Substitutions in a nanobody directed against a Bacteroidota RNA methyltransferase

Target, an RNA methyltransferase from Bacteroidota (possibly a single domain): MAYDHLLASRIGNLLTLKNVDFTEKDMMGGRIFQVDGKMLCGIHLDKRYGDHLLMARVGEVAYPQALAMDVCLPMDFTGRPMKGYVFVTPAGFVDDDSLGYWLDQCLVFNPLAKASKK

Starting nanobody, numbered sequentially along the chain: EVQLVESGGGLVQAGGSLRLSCVASGIDFDNYILAWYRQPPGNERDWVATILNGEPYYADSVKGRFTVSRDNAKNTLYLQMNSLEPEDTATYYCWDMVDNIWGQGTLVTVSS

Predicted structure:
Amino acid sequence: MAYDHLLASRIGNLLTLKNVDFTEKDMMGGRIFQVDGKMLCGIHLDKRYGDHLLMARVGEVAYPQALAMDVCLPMDFTGRPMKGYVFVTPAGFVDDDSLGYWLDQCLVFNPLAKASKK
Amino acid sequence: EVQLVESGGGLVQAGGSLRLSCVASGIDFDNYILAWYRQPPGNERDWVATILNGEPYYADSVKGRFTVSRDNAKNTLYLQMNSLEPEDTATYYCWDMVDNIWGQGTLVTVSS
């Protein structure tokens, strides 16, 4: 399955405007954005939901508040909710301000995330 | 610490089959989103297959020939590769999306 390339461009453009160095990787019928070698966020075309979801790594501190928002779903790729990760529905990233909000949440957590050694 | 170990690679004739395994060790497997990548000789690593909450996803080049599965009880991701072609020759890697951890890789060589 192919991800929405226009959405990926929106994310890339916003990260560029925020002066963030990032890389991208195709995966899971979607696109993963990485900062400092760690997952920041991504795009997933979800068969159950029937549309694109933003994968947002917000961390365990921000997770309860993010999950309580109407535009968020638990990220459950392993079969159970993954603490620190939410899906954001299209209503939650409809414009660049709302998408930028989620990018900022992910960017706040990213330096605290542990990456694999080497 | 999380480690990913691939196995099951080898030399196989075109049309043959192999089953790869990626065993994750360390902490809670529930927080690892695992995928298969492959790196053909002299090329970049390309995504091959992922399984998310029971739903498999494949690169177009392997659809219908490869089957990905996940056994949470065994902390293992599998890749069943059927109808292998010489173009499938590559080092196959298991990758953890969340923490950006790669395994050591397992070599698959498909001879004509």

All structures and binding outcomes here are computed predictions, and none is measured.

1. The first trial makes N100D in CDR3 of the starting design, the initial reference. Binder Asn100 hydrogen-bonds to target Gln34 and to the backbone of Gly37, against which it also rests. The predicted effect on binding is probably a wash, and the reference stays. Asp100 only grazes target Lys25, Gln34 and Gly37, which suggests that the original hydrogen bonds contribute little.

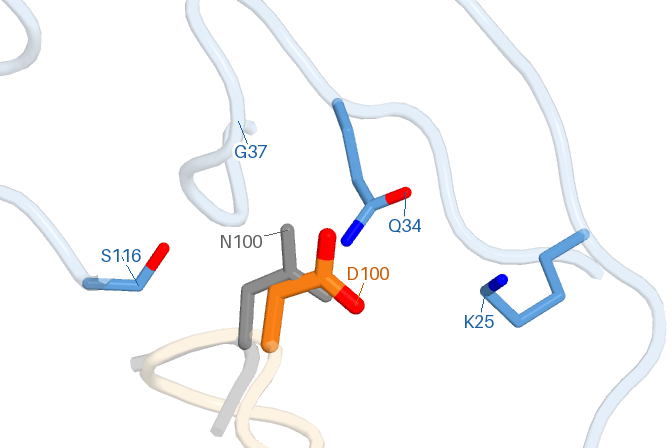
N100D near target Lys25, Gln34, Gly37 and Ser116, with the old side chain gray, the new one orange and target residues blue. The close-ups each come from a single predicted structure, whose polar contacts are dashed; some don't hold up in repeat predictions, and the text doesn't count them.

2. N100S shortens the same asparagine, the partner of target Gln34 and Gly37. Compared with the reference, predicted binding is about equivalent, and the substitution is not kept. Ser100 retains a hydrogen bond to Gln34 but leaves Gly37, so a small hydroxyl side chain appears to suffice.

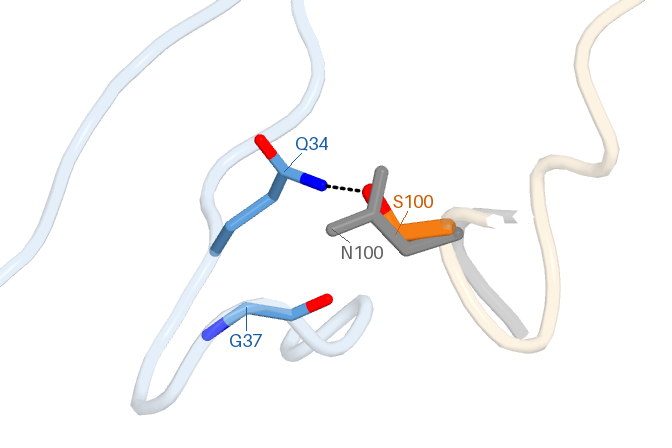
N100S with target Gln34 and Gly37.

3. L52F+N53D+M97F+N100D alters CDR2 and CDR3. Binder Leu52 lies against target Met28 and Phe77, Asn53 hydrogen-bonds to Asp76 and the Phe77 backbone, Met97 contacts Met27, Met28, Ile32 and Met39, and Asn100 is as above. The combination is predicted to impair binding and is dropped. It yields no reliable pose. Since N100D alone is neutral, suspicion falls on the other three substitutions, which this trial cannot separate.

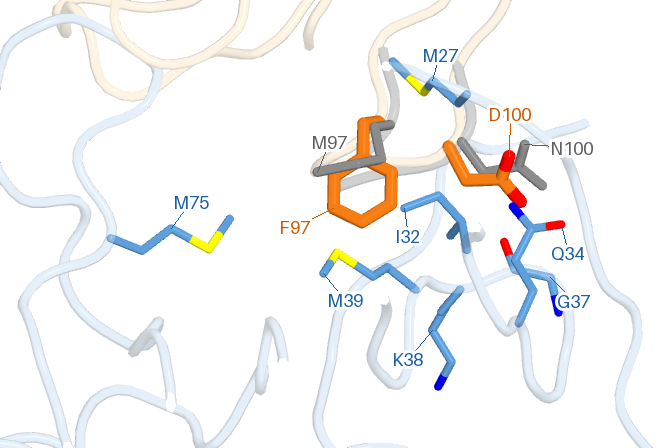
M97F+N100D laid onto the reference pose, with target Met27, Ile32, Gln34, Gly37 and Met39.

4. D30Q+I33K+W95D+N100Q spans CDR1 and CDR3. Binder Asp30 forms a salt bridge with target Arg80, Ile33 contacts Phe77 and Met82, Trp95 lies against Lys25 and Met27, and Asn100 bonds to Gln34 and Gly37. The prediction is a probable large impairment, so the reference stands. The complex cannot be modelled with confidence. Placing charges against nonpolar surface while removing a salt bridge is a plausible cause.

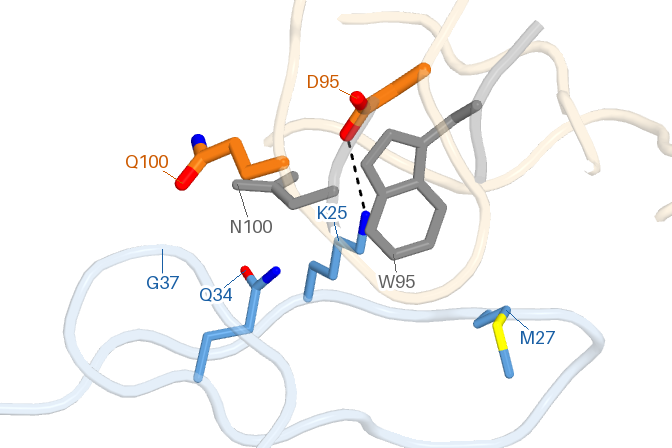
W95D+N100Q with target Lys25, Met27, Gln34 and Gly37.

5. L52F+E55Y+V98E+N100T changes two residues each in CDR2 and CDR3. Binder Leu52 touches target Met28 and Phe77, Glu55 pairs with Lys47, Val98 contacts Tyr85 and bonds through its backbone to Arg57, and Asn100 engages Gln34 and Gly37. Against the reference, the variant is predicted to be stronger, and it becomes the new reference. Phe52 additionally reaches target Met75 and Phe87, while Tyr55 trades the salt bridge for packing against Lys47 and Arg48. Glu98 forms a salt bridge with Arg57 and a hydrogen bond with Tyr85. Thr100 bonds to Ser116 and the Gly37 backbone and touches Lys38. Elsewhere, binder Ile33 and Trp47 gain contacts around target Met27, and Asn53 loses its hold on Asp76 and Phe77. Fuller hydrophobic packing and the new charge pair may both help, but no substitution can be credited individually.

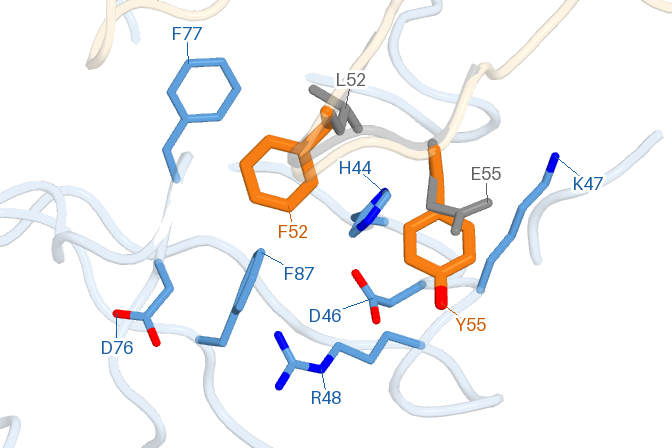
L52F+E55Y with target His44, Lys47, Arg48, Phe77 and Phe87.

6. N31I+Y55E+E98P+T100D touches every CDR. Binder Asn31 lies at the fringe of target Phe77, Arg80 and Met82, Tyr55 leans on Lys47 and Arg48, Glu98 engages Arg57 and Tyr85, and Thr100 bonds to Gly37 and Ser116. This set is expected to impair binding severely and is discarded. No dependable pose emerges. Proline cannot pair with Arg57 and may also distort CDR3, although the other changes could contribute.

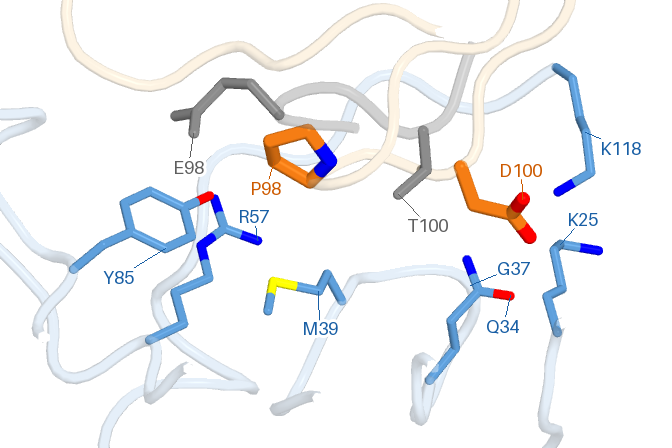
E98P+T100D with target Gln34, Gly37, Met39, Arg57 and Tyr85.

7. T50R+I51R+Y55D+T100V falls mostly in CDR2. Binder Thr50 contacts target Met28, Ile51 only brushes Phe77, Tyr55 covers Lys47 and Arg48, and Thr100 bonds to Gly37 and Ser116. A major impairment is the probable outcome in the model, and nothing is kept. The binder's position becomes uncertain. Adjacent arginines are likely a poor match for this nonpolar patch, and valine lacks the threonine hydroxyl, but these effects are not separated.

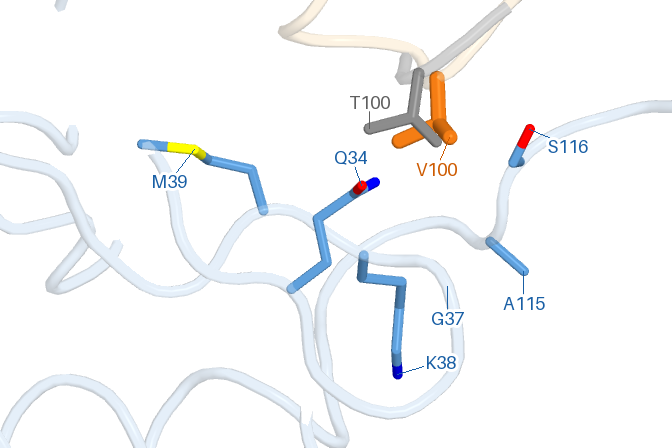
T100V laid onto the reference pose, with target Gln34, Gly37, Lys38 and Ser116.

8. N53D changes a CDR2 residue that, in the current reference, hydrogen-bonds to the backbone of target Thr78. Relative to the reference, predicted binding is much weaker, and Asn53 stays. There is no trustworthy pose to inspect. Aspartate has almost the shape of asparagine, but its side chain cannot donate a hydrogen bond, and its charge may be repelled by target Asp76 and nearby backbone carbonyls.

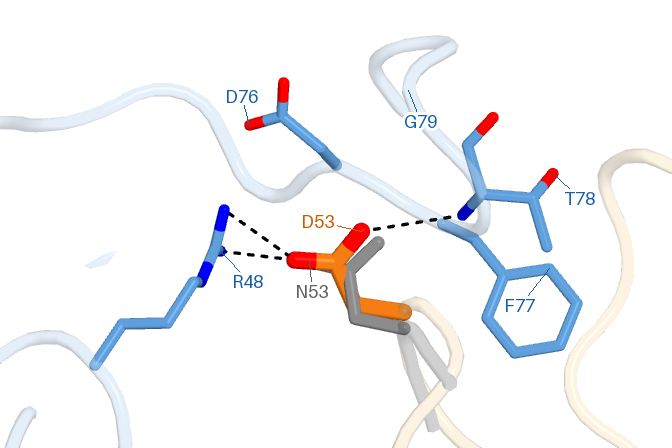
N53D with target Arg48, Asp76, Phe77, Thr78 and Gly79.

9. N31V+M97F+E98D+T100D combines one CDR1 change with three in CDR3. Binder Asn31 skirts target Phe77, Arg80 and Met82, Met97 sits among Met27, Met39, Met55 and Tyr85, Glu98 pairs with Arg57, and Thr100 bonds to Gly37 and Ser116. The variant is computed to impair binding greatly and is set aside. Its pose is unresolved. A rigid ring may not fit where methionine bends, and the shorter Asp98 may fall short of Arg57, though neither is tested alone.

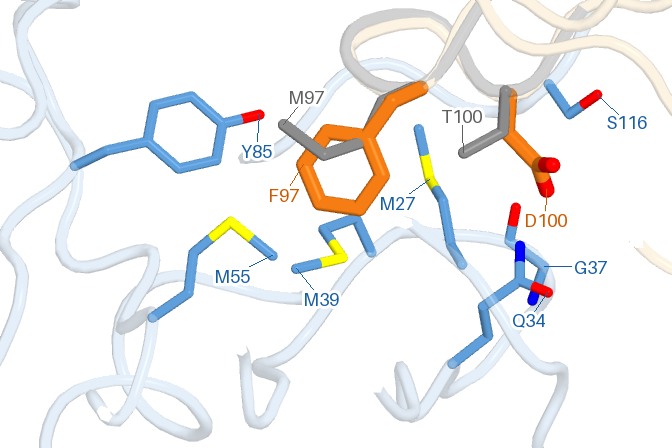
M97F+T100D laid onto the reference pose, with target Met27, Gln34, Gly37, Met39, Met55 and Tyr85.

10. T50L enlarges the CDR2 residue resting on target Met28. The model indicates a probable large impairment, and the reference is unchanged. No convincing complex forms in the prediction. Although leucine suits methionine chemically, there may be room here only for a small side chain, consistent with the earlier variant carrying Arg50.

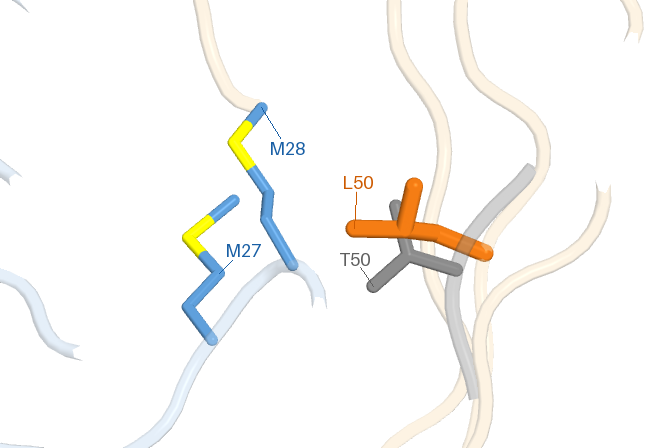
T50L with target Met27 and Met28.

11. P56E replaces a CDR2 proline whose backbone hydrogen-bonds to target Lys47. Versus the reference, predicted binding is stronger, and the variant becomes the reference. Glu56 keeps that backbone bond and adds nothing, so the contacts do not explain the gain. A more relaxed loop, or a general attraction toward target Lys47 and Arg48, is possible.

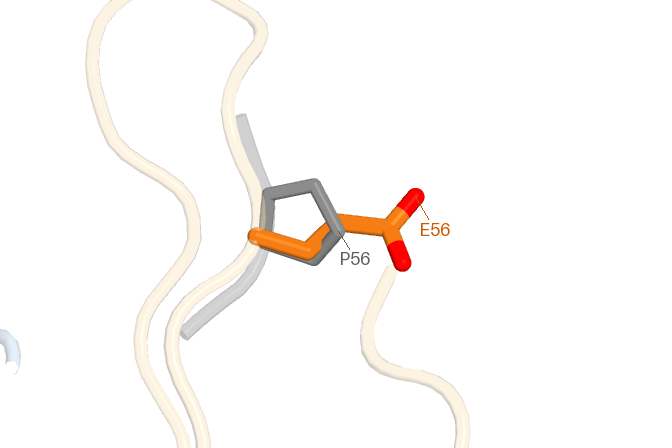
P56E, with no target residue close enough to be drawn.

12. N31V alters the CDR1 asparagine, which now rests on target Arg80. The substitution is predicted to improve binding and is carried into the reference. Val31 contacts both Arg80 and Met82. Binder Asp30 regains its salt bridge with Arg80, and binder Met97 and Glu98 also reach Met82. A compact nonpolar side chain probably helps this target loop settle against CDR1 and CDR3. The loss in trial 9 therefore more likely arises from its CDR3 changes.

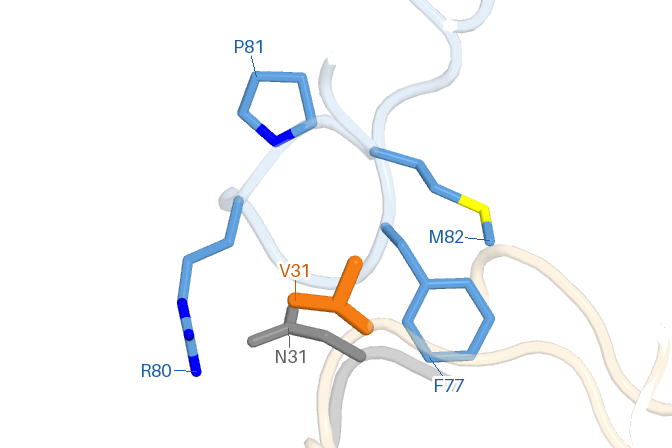
N31V with target Phe77, Arg80, Pro81 and Met82.

13. D99H changes a CDR3 residue that makes only glancing contact with target Ser116. Predicted binding is probably much impaired, so Asp99 is retained. The variant cannot be placed reliably, and so slight a contact does not account for the result. The aspartate may instead support the shape of CDR3.

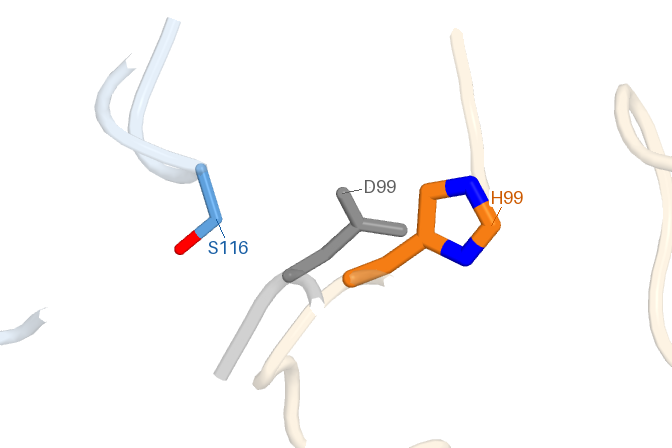
D99H laid onto the reference pose, with target Ser116.

14. I33N substitutes the CDR1 isoleucine nestled against target Met27, Met28 and Met82. Compared with the reference, the variant is predicted to be far weaker and is not adopted. The model gives no firm pose. An amide among these methionines would probably give up its water without finding hydrogen-bond partners, in keeping with the earlier variant carrying Lys33.

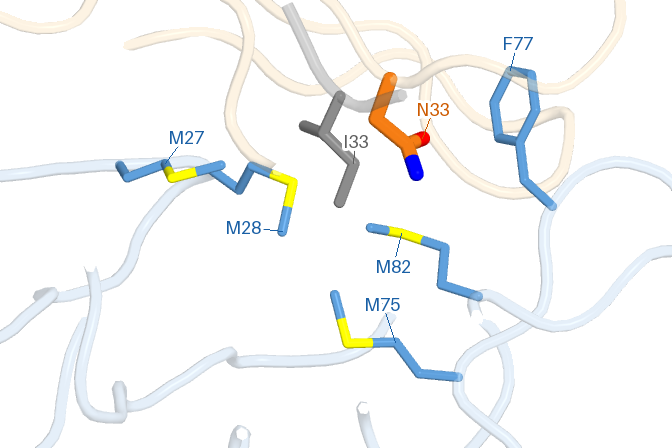
I33N with target Met27, Met28, Met75, Phe77 and Met82.

15. D28G+D30Y+Y32F+N53H alters CDR1 and CDR2. Binder Asp28 and Asp30 both form salt bridges with target Arg80, Tyr32 lightly touches Phe77 and Met82, and Asn53 now bonds to the backbone of Asp76 and Phe77. Together the substitutions are expected to impair binding sharply, and they are dropped. The pose is indeterminate. Removing both acidic partners of Arg80 is a likely cost, and histidine may fit poorly against the target backbone, but their shares are unknown.

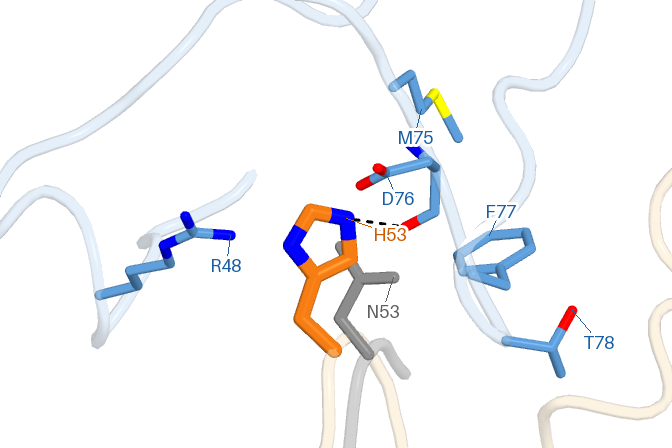
N53H with target Arg48, Met75, Asp76, Phe77 and Thr78.

16. M97A truncates the CDR3 methionine enclosed by target Met27, Met39, Met55, Met82 and Tyr85. The computed result is a probable severe impairment, and Met97 stays. No well-defined pose remains. Alanine presumably leaves the pocket empty. Both Phe97 variants also score lower than their references, hinting that shape matters along with hydrophobicity, though both carry other changes.

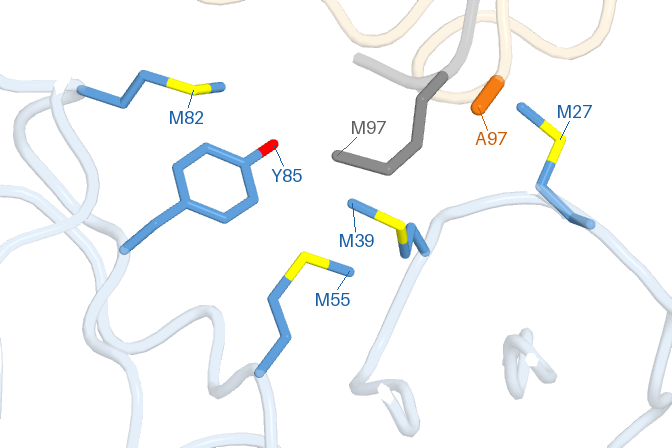
M97A with target Met27, Met39, Met55, Met82 and Tyr85.

17. V31I adds one carbon to the CDR1 valine lying against target Arg80 and Met82. Against the reference, predicted binding is much weaker, and valine is kept. Ile31 still touches Arg80 but loses Met82. The longer side chain may not seat in the space valine fills, although this modest change in contacts only partly explains so large a drop.

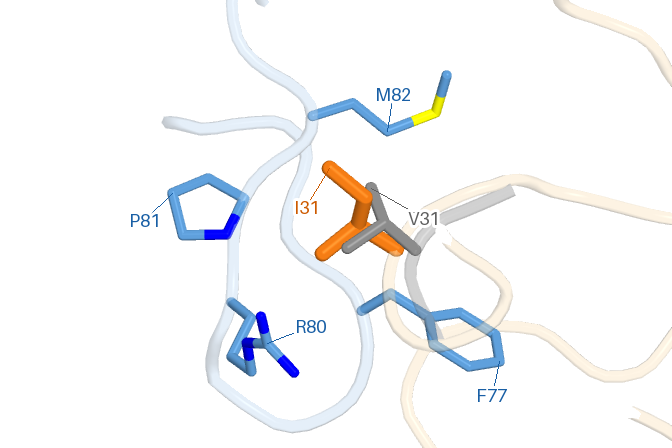
V31I with target Phe77, Arg80, Pro81 and Met82.

18. T50Y+N53Y+Y55Q+E98M modifies CDR2 and CDR3. Binder Thr50 touches target Met28, Asn53 bonds to the Asp76 and Phe77 backbone, Tyr55 lies along Lys47 and Arg48, and Glu98 engages Arg57, Met82 and Tyr85. The combination is predicted to impair binding heavily and is not retained. It has no credible pose. Crowding by the new tyrosines and loss of the Arg57 salt bridge are both plausible causes.

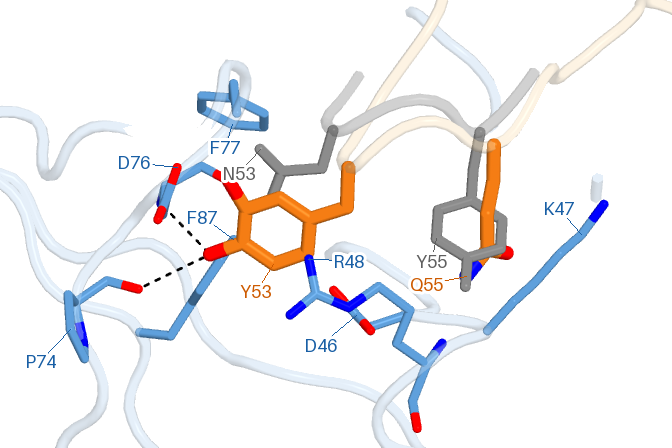
N53Y+Y55Q with target Asp46, Lys47, Arg48, Asp76, Phe77 and Phe87.

19. T100E replaces the CDR3 threonine that bonds to the backbone of target Gly37 and touches Lys38. The prediction points to a large impairment, and the reference holds. Glu100 still touches Lys38 but exchanges Gly37 for packing and a backbone hydrogen bond at Met39, while binder Glu98 stops packing against Tyr85. Because the shorter Asp100 is tolerated in the starting design, charge alone is an unlikely explanation. The longer side chain may disturb the seating of CDR3.

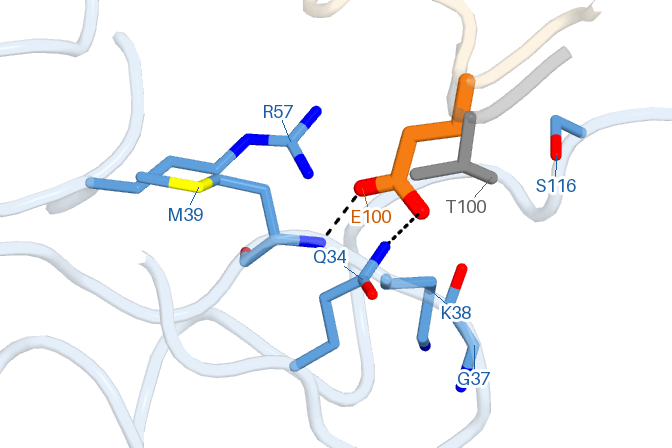
T100E with target Gln34, Gly37, Lys38, Met39, Arg57 and Ser116.

The best design is the reference established in trial 12. It carries N31V+L52F+E55Y+P56E+V98E+N100T, has a confidently modelled interface, and is predicted to bind far better than the starting nanobody.

Final sequence: EVQLVESGGGLVQAGGSLRLSCVASGIDFDVYILAWYRQPPGNERDWVATIFNGYEYYADSVKGRFTVSRDNAKNTLYLQMNSLEPEDTATYYCWDMEDTIWGQGTLVTVSS

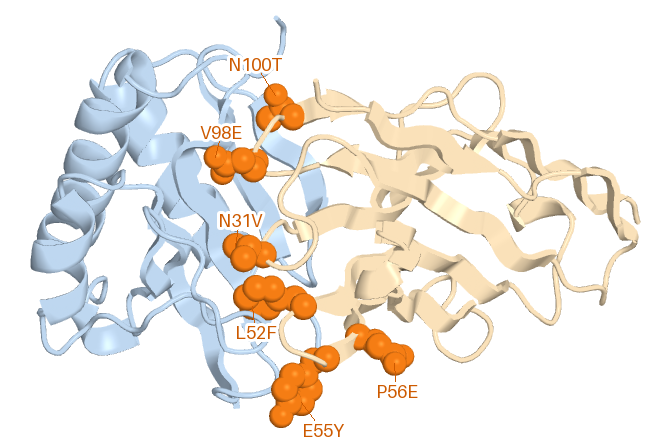
The final complex, with the target pale blue, the binder pale orange and side chains that differ from the start as orange spheres.

The predictions favor a closely fitted nonpolar center on this methionine-rich target. Binder Ile33 covers target Met27, Met28 and Met82, the flexible Met97 fills the pocket bounded by Met39, Met55 and Tyr85, and the small Thr50 sits against Met28. The compact Val31 is preferred to both asparagine and isoleucine beside Arg80 and Met82. Binder Tyr37, Trp47, Tyr57 and Trp95 add aromatic packing around target residues 25 to 29, although none is tested alone.

Around this center, the predictions favor acidic partners for the target's arginines, with binder Asp28 and Asp30 at Arg80 and Glu98 at Arg57. They also favor aromatics at binder positions 52 and 55, facing target Phe77 and Phe87 and the Lys47–Arg48 pair, respectively. Support for all these residues comes only from combined substitutions. Binder position 53 is best left as a neutral amide against the target backbone, and position 100 suits a short polar side chain. Glu56 and Asp99 are preferred for reasons the contacts do not reveal.

The predictions disfavor a polar residue at binder position 33, added bulk at 50, truncation at 97, a negative charge at 53, histidine at 99 and glutamate at 100. Even an extra carbon at position 31 is costly in the model, so hydrophobic side chains should match the available space.